The target was the gliding motility-associated protein GldM C-terminal domain-containing protein from Hanstruepera.

Target sequence: MKLSLFAVLLFLSLNVFAQEEITNCEVTLTKEAFLQKPIPDSCFGLSVDEIPPKIRSFKIKFRKHPSISLHGNQLNGLGKNYLKMTPVGDYITIFDIKLLEESNIKPPKSIVIEIVSKKE

Starting minibinder: DEQQERILQRFINVFNEDMQLIASGIEDREEGLRDLERLFQNYLEASEESGAPEERLEIIREHLRRAQAQ

This is the structural model for those sequences.
């Protein structure tokens, strides 16, 4: 009896994933930080000894503009122009993330980024 | 929970804005609808994997169906 209760508790702890911390990554970035690296390492749910996987491509949605396909973890000229047009407080969505190589680390399905101003 | 409601509202805003871009001809209809479908399909899958409540999933599905029905 005590052994079966312990096994049930272990199974419950194994199945308890924190809700939505991997699948709906929400971050805040300044325009400078976003320009340097659009997909933050924090969105991969990395353990202490993991490094982020390399990005092959992703799609990005700026408010009120068509989606853009981008290669690598960077913006192209059009993406830089749309970023310049994005007001502080507005949101950018990244989706359709594809990795350069197969990895045990899965990319998030979507990322929502709030653009903020520099503090201080 | 409040964070997830804000995220849902952001996706709904994007849907409505994209439909306007398509209707006005600013965004290509075929490409724009394909990208909108991918955006909401990925959001649905992410929400399913994270165990989102069925009410939220159904709202996402309704928008996906609307994009597909165009």
């Amino acid at each position: 009896m005590k052994l079966s209760l312990f096994a049930v508790l272990l199974f419950l702890s194994l199945n308890v994933f924190a809700q939505e911390e991997i699948t709906n990554c929400e971050v805040t970035l300044t325009k400078e930080a976003f320009l340097q690296k659009p997909i933050p390492d924090s969105c991969f749910g990395l353990s202490v000894d993991e490094i982020p996987p390399k990005i092959r491509s992703f799609k990005i949605k700026f408010r009120k503009h068509p989606s853009i396909s981008l290669h690598g973890n960077q913006l192209n000229g059009l993406g830089k122009n749309y970023l310049k047009m994005t007001p502080v407080g507005d949101y950018i969505t990244i989706f359709d993330i594809k990795l350069l190589e197969e990895s045990n680390i899965k990319p998030p399905k979507s990322i929502v980024i709030e653009i903020v101003s520099k503090k201080e | 929970d409040e964070q997830q409601e804000r995220i849902l509202q952001r996706f709904i805003n994007v849907f409505n804005e994209d439909m306007q871009l398509i209707a006005s001809g600013i965004e290509d209809r075929e490409e724009g609808l394909r990208d909108l479908e991918r955006l909401f399909q990925n959001y649905l899958e992410a929400s399913e994997e994270s165990g989102a409540p069925e009410e939220r999933l159904e709202i996402i599905r309704e928008h996906l169906r609307r994009a597909q029905a165009q």

Nothing was measured in a lab, so every structure and every effect described here is a computed prediction.

## Variant 1: position 17

The starting design was the first template, the best design so far. It received tyrosine in place of Glu17, a first-helix residue that lay against the target's Arg63 and Lys64 and formed a salt bridge with Arg63.

Predicted affinity fell sharply, and no reliable binding arrangement emerged. A neutral aromatic ring probably could not replace the attraction between an acid and this basic loop.

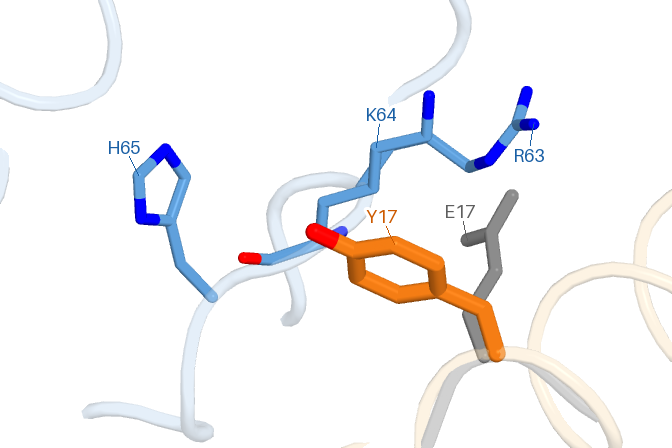
Tyrosine (orange) in place of Glu17 (gray), overlaid on the template's pose, with the target's Arg63, Lys64 and His65 in blue. These views use one predicted model apiece and draw its polar contacts as dashes; the description keeps to bonds found in a majority of the models.

## Variant 2: positions 35 and 42

The second helix took threonine in place of Asp35 and tyrosine in place of Asn42. Asp35 had formed a salt bridge with the target's Lys59, while Asn42 rested against its Lys109.

The pair was a major predicted step back, with no dependable placement on the target. Losing the salt bridge was a plausible cause, though the bulky tyrosine may have contributed.

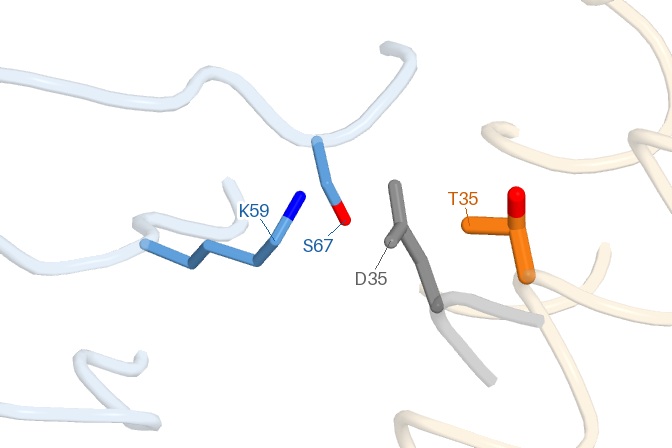
Threonine in place of Asp35, overlaid on the template's pose near the target's Lys59 and Ser67.

## Variant 3: positions 45 and 51

Aspartate went in place of Glu45, which paired with the target's Lys109, and leucine in place of Gly51, a loop residue with no consistent target contact.

This was a large loss for predicted binding, and the pose became uncertain. The shorter acid may have fallen short of the lysine, or the loop may have needed glycine's flexibility.

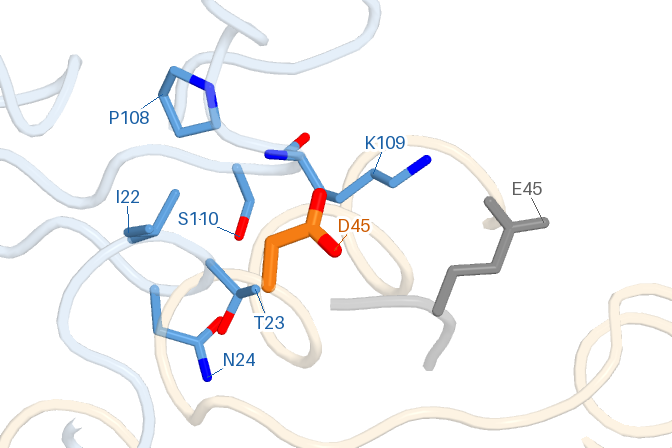
Aspartate in place of Glu45, overlaid on the template's pose near the target's Thr23, Asn24 and Lys109.

## Variant 4: position 38

This variant had glutamine in place of Arg38. The arginine, on the second helix, leaned on the target's Phe95 and held its positive charge close to the target's Lys59.

The mutation shifted predicted binding strongly for the better, and this variant became the template. Gln38 kept the Phe95 contact and hydrogen-bonded to the target's Lys59 and Asp96, while the binder's Asn42 moved from Lys109 to Phe95. The likely benefit was trading charge repulsion for a neutral amide, which can both donate and accept hydrogen bonds.

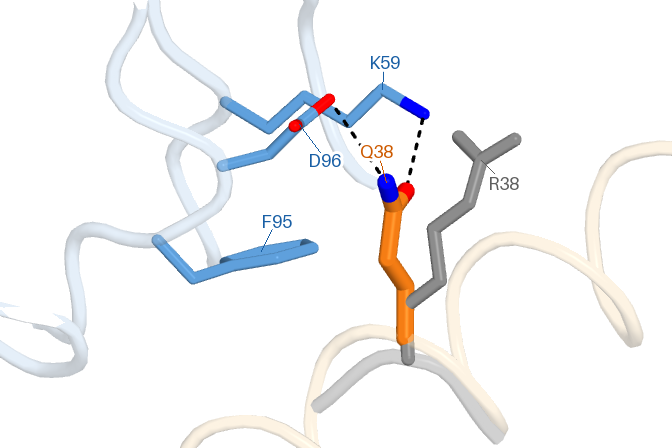
Glutamine in place of Arg38, with the target's Lys59, Phe95 and Asp96.

## Variant 5: position 35

Next came lysine in place of Asp35, which bridged to the target's Lys59 and touched its Ser67.

The predicted interaction became much weaker than the template's, with no trustworthy pose. Reversing the charge presumably turned attraction to Lys59 into repulsion.

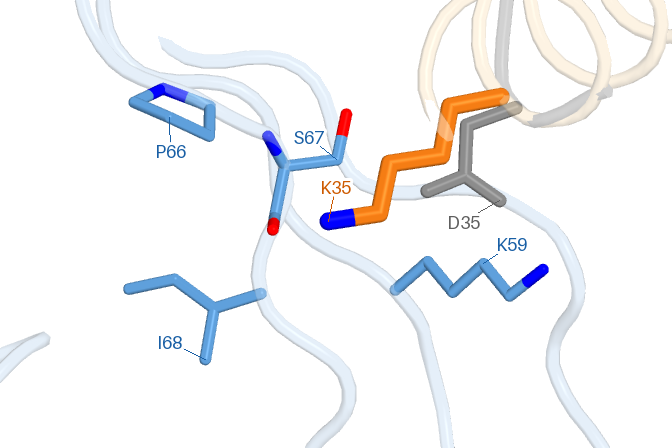
Lysine in place of Asp35, overlaid on the template's pose near the target's Lys59, Pro66 and Ser67.

## Variant 6: positions 13 and 21

The first helix received aspartate in place of Asn13 and lysine in place of Leu21. Asn13 only grazed the target's Arg63, and Leu21 sat against its His65.

According to the model, the pair likely diminished binding greatly, and the binder found no clear position. Lysine may have been unwelcome beside the target's Lys64, but its effect could not be separated from the aspartate's.

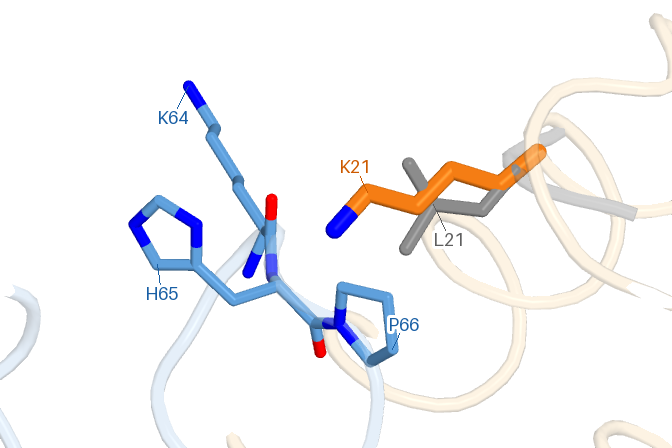
Lysine in place of Leu21, overlaid on the template's pose near the target's Lys64, His65 and Pro66.

## Variant 7: positions 42 and 49

The second helix took arginine in place of Asn42 and leucine in place of Glu49. In the template, Asn42 touched the target's Phe95, and Glu49 formed a salt bridge with its Lys109.

Predicted affinity dropped steeply. The binder adopted a different pose in which neither new residue kept a stable hold on the target. Adding a positive charge while removing a negative one probably suited the area around Lys109 poorly.

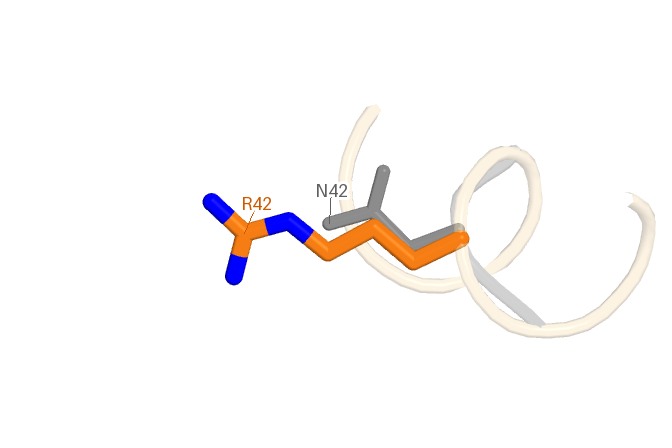
Arginine in place of Asn42, with the template overlaid on the new pose and no target residue near enough to draw.

## Variant 8: positions 4 and 17

Here tryptophan went in place of Gln4, which hydrogen-bonded to the target's Glu26, and glutamine in place of Glu17. Besides its salt bridge to the target's Arg63, Glu17 hydrogen-bonded to the backbone of neighboring Lys64.

The result was a severe predicted regression, without a credible pose. Glutamine has glutamate's shape but not its charge, so the lost salt bridge was one suspect and the large ring at position 4 another.

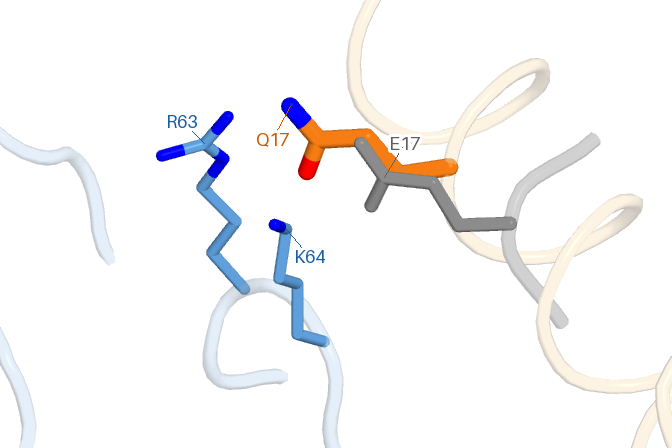
Glutamine in place of Glu17, with the target's Arg63 and Lys64.

## Variant 9: positions 21 and 51

This variant combined asparagine in place of Leu21, which lay on the target's His65, with lysine in place of Gly51, which had no regular partner on the target.

Together they were a heavy loss for predicted binding, leaving the complex poorly defined. A short polar side chain may have covered His65 less well, or removing glycine may have strained the binder's loop.

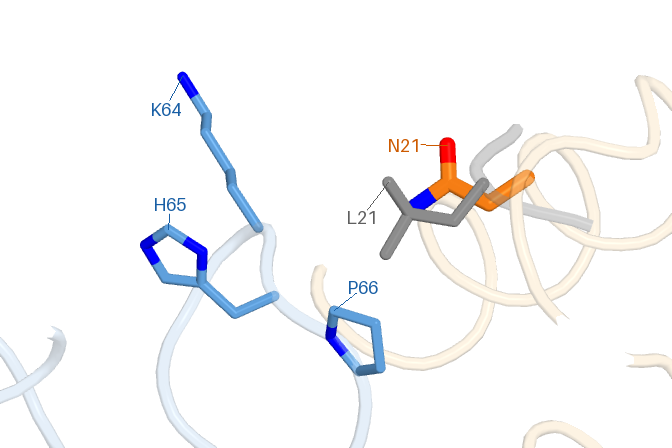
Asparagine in place of Leu21, overlaid on the template's pose near the target's Lys64, His65 and Pro66.

## Variant 10: position 27

The loop between the first two helices received leucine in place of Glu27, which touched the target's Pro66.

Predicted binding shifted unfavorably. The binder took a different pose, with Leu27 against the target's Lys61 and Thr93. Glu27 had paired with Lys61 in the starting design, so its charge may have helped orient the binder.

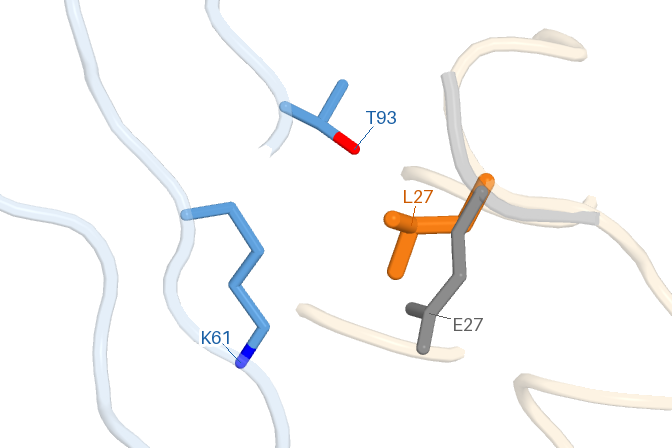
Leucine in place of Glu27 beside the target's Lys61 and Thr93, with the template overlaid on the new pose.

## Variant 11: positions 11 and 21

The first helix took tyrosine in place of Phe11 and methionine in place of Leu21. Phe11 rested on the target's Thr93 and Val112, and Leu21 on its His65.

The modelled interaction grew stronger, and this variant became the template, carrying both mutations forward with Gln38. The pose shifted, leaving Tyr11 only brushing its partners while Met21 spread across the target's Lys64, His65 and Pro66. The binder's Arg6 gained a salt bridge to the target's Glu114, and its Arg10 exchanged a hydrogen bond to the target's Gly89 backbone for bonds to the Lys61 and Tyr91 backbones. The binder's Ile7 left the target's Glu26, and its Asp35 left Ser67. The gain may have come from this overall reseating, and neither mutation could be credited alone.

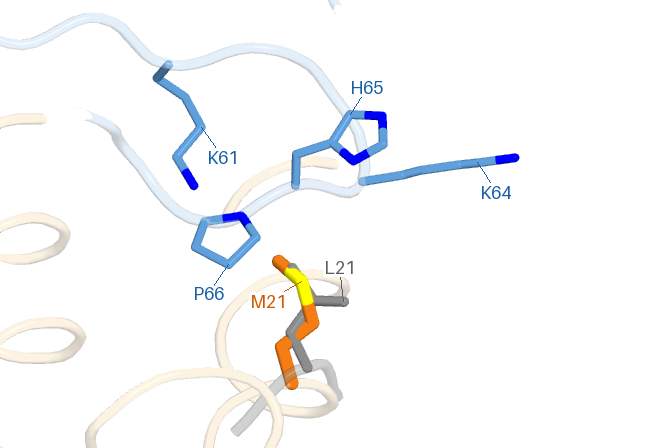
Methionine in place of Leu21, with the target's Lys61, Lys64, His65 and Pro66.

## Variant 12: positions 17 and 38

Glutamine went in place of Glu17, which held the target's Arg63 and Lys64, and glutamate in place of Gln38, which in this template simply lay against the target's Phe95.

The model indicated that binding likely suffered badly. In a different pose, Glu38 still touched Phe95, but Gln17 only skimmed the target's Gly89, Asp90 and Tyr91. Neutralizing position 17 probably released the basic loop, although the new charge at 38 may also have mattered.

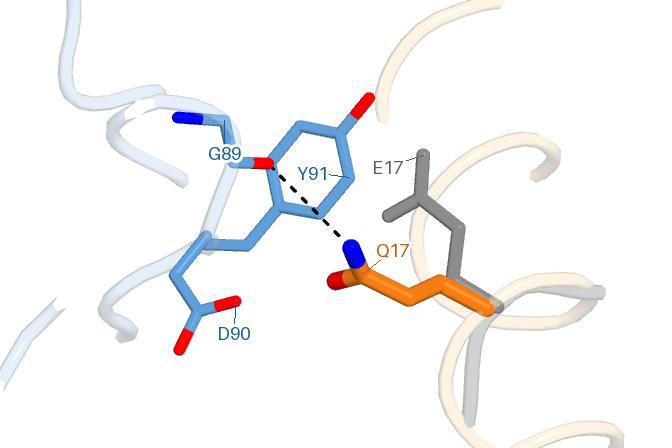
Glutamine in place of Glu17 near the target's Gly89, Asp90 and Tyr91, with the template overlaid on the new pose.

## Variant 13: position 39

This variant had valine in place of Leu39, a second-helix residue nestled against the target's Lys61, Thr93 and Phe95.

Predicted affinity stayed about level, and the template was kept. Val39 reached only Phe95, suggesting that a smaller hydrophobic group against that ring was enough.

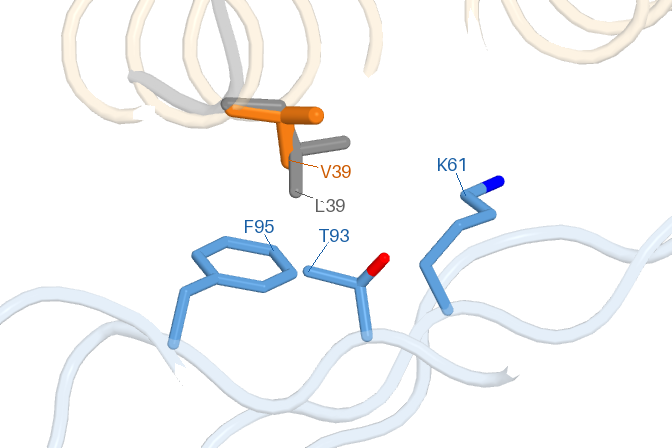
Valine in place of Leu39, with the target's Lys61, Thr93 and Phe95.

## Variant 14: positions 21 and 38

Arginine went in place of Met21, which covered the target's Lys64, His65 and Pro66, and glutamate in place of Gln38, next to the target's Phe95.

The pair was a large predicted setback. The pose shifted, and Arg21 touched only Lys64, hydrogen-bonding to its backbone. Glu38 formed a salt bridge with the target's Lys59 but also came near its negatively charged Asp96, and the binder's Arg6 switched from the target's Glu114 to Glu26. Lost packing at 21 and repulsion at 38 could each have outweighed the new bonds.

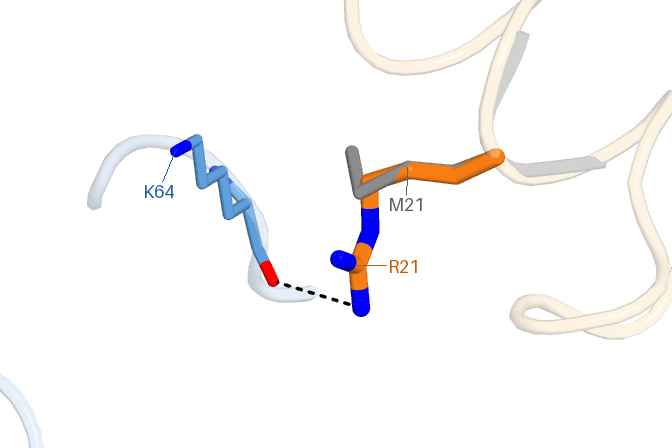
Arginine in place of Met21 beside the target's Lys64, with the template overlaid on the new pose.

## Variant 15: positions 17 and 21

The first helix received aspartate in place of Glu17 and leucine in place of Met21. Between them, the old residues held the target's loop from Arg63 to Pro66.

The pair was roughly neutral for predicted binding and was not carried forward. Asp17 preserved the Arg63 salt bridge and the Lys64 backbone hydrogen bond, Leu21 lay on His65 and Pro66, and the binder's Glu27 gained a salt bridge to the target's Lys61. Charge at 17 and hydrophobic character at 21 seemed to matter more than exact length.

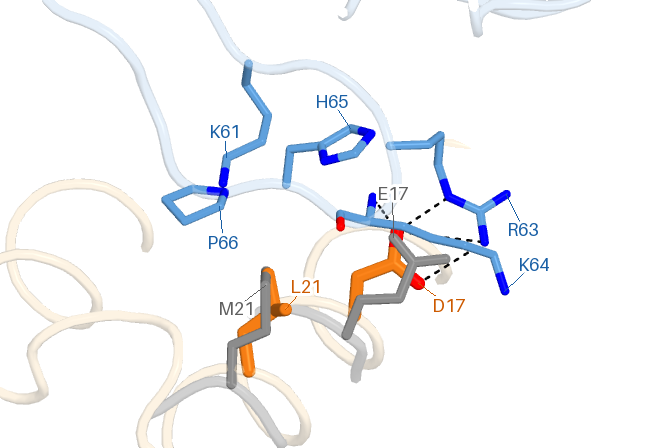
Aspartate in place of Glu17 and leucine in place of Met21, with the target's Lys61 and Arg63 through Pro66.

## Variant 16: positions 17 and 46

Arginine went in place of Glu17, the partner of the target's Arg63, and lysine in place of Ala46, a second-helix residue touching the target's Asn24.

Predicted binding took a sharp turn for the worse, with no convincing pose. Arg17 would have faced like charges on the target's Arg63 and Lys64, and the lysine may have crowded a spot that suited alanine.

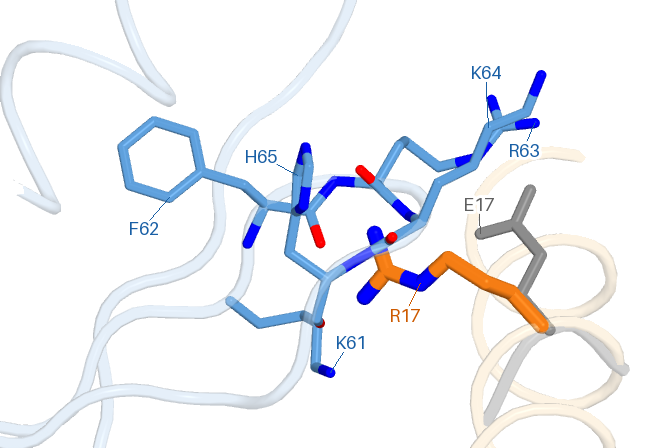
Arginine in place of Glu17, overlaid on the template's pose near the target's Arg63, Lys64 and His65.

## Variant 17: position 17

The only mutation here was leucine in place of Glu17, which engaged the side chain of the target's Arg63 and the backbone of its Lys64.

The predicted interaction was far weaker. In a different pose, Leu17 still touched Arg63 but could form neither a salt bridge nor a side-chain hydrogen bond. Packing alone was apparently no substitute for the acid.

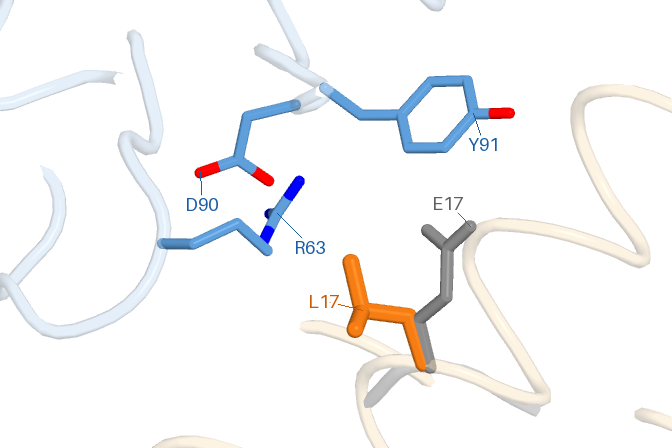
Leucine in place of Glu17 near the target's Arg63, Asp90 and Tyr91, with the template overlaid on the new pose.

## Variant 18: positions 17 and 35

This variant paired arginine in place of Glu17 with leucine in place of Asp35. The two acids formed salt bridges with the target's Arg63 and Lys59, respectively, and Asp35 also touched its Phe95.

By the model's account, binding likely diminished severely, and no pose could be trusted. Both helices lost a charged anchor, and earlier single mutations suggested that either position could account for the drop.

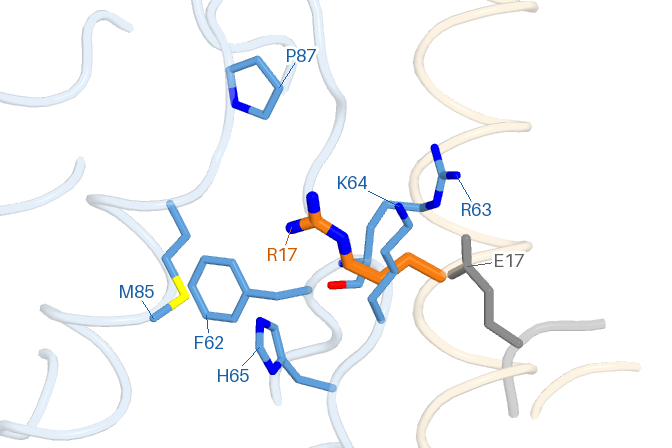
Arginine in place of Glu17, overlaid on the template's pose near the target's Arg63, Lys64 and His65.

## Variant 19: position 39

This variant had threonine in place of Leu39, which sat against the target's Lys61, Thr93 and Phe95.

Predicted affinity fell far below the template's, and the binder had no well-defined placement. Threonine is about the size of the tolerated valine but has a hydroxyl instead of one methyl group, so polarity against Phe95 was the likely problem.

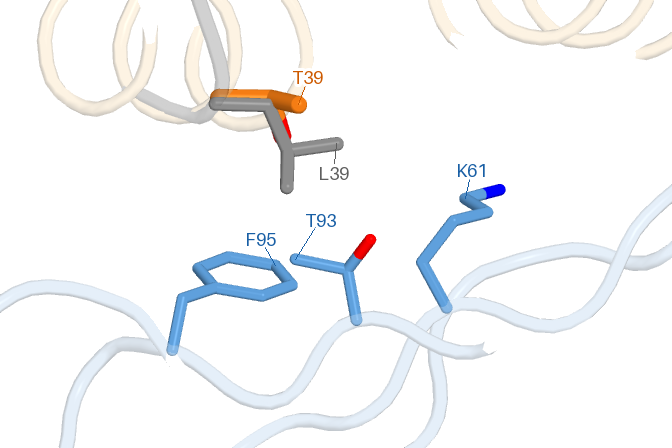
Threonine in place of Leu39, overlaid on the template's pose near the target's Lys61, Thr93 and Phe95.

## The final design and what the target wants

The best design was variant 11, with tyrosine in place of Phe11, methionine in place of Leu21 and glutamine in place of Arg38. Its interface was modelled with confidence, and its predicted binding was far better than the starting design's.

Final sequence: DEQQERILQRYINVFNEDMQMIASGIEDREEGLRDLEQLFQNYLEASEESGAPEERLEIIREHLRRAQAQ

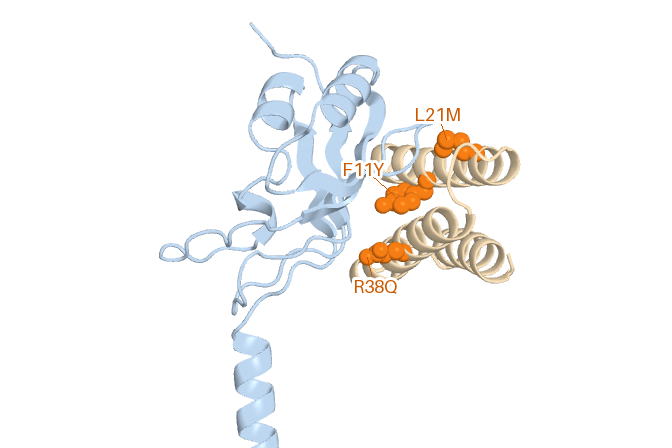
The final complex, with the target in pale blue, the binder in pale orange and the mutated side chains as orange spheres.

The predictions favored acids facing the target's basic residues. Binder position 17 was the clearest case, where only glutamate or aspartate held up against Arg63 and Lys64. Asp35 opposite Lys59 and Glu27 near Lys61 were also worth keeping. The binder's Asp18 and Glu45 bridged to the target's Lys61 and Lys109, and its Arg6 and Arg10 engaged Glu114 and the target's backbone, though none was tested alone.

Between the charges, the predictions favored leucine or valine at binder position 39 against the target's Phe95, and neutral glutamine at 38, near the oppositely charged Lys59 and Asp96. Methionine or leucine suited position 21 beside His65 and Pro66, although that evidence came from paired mutations. The changes to avoid were removing the acid at 17, placing a positive charge near Lys59 and putting a polar group at 39.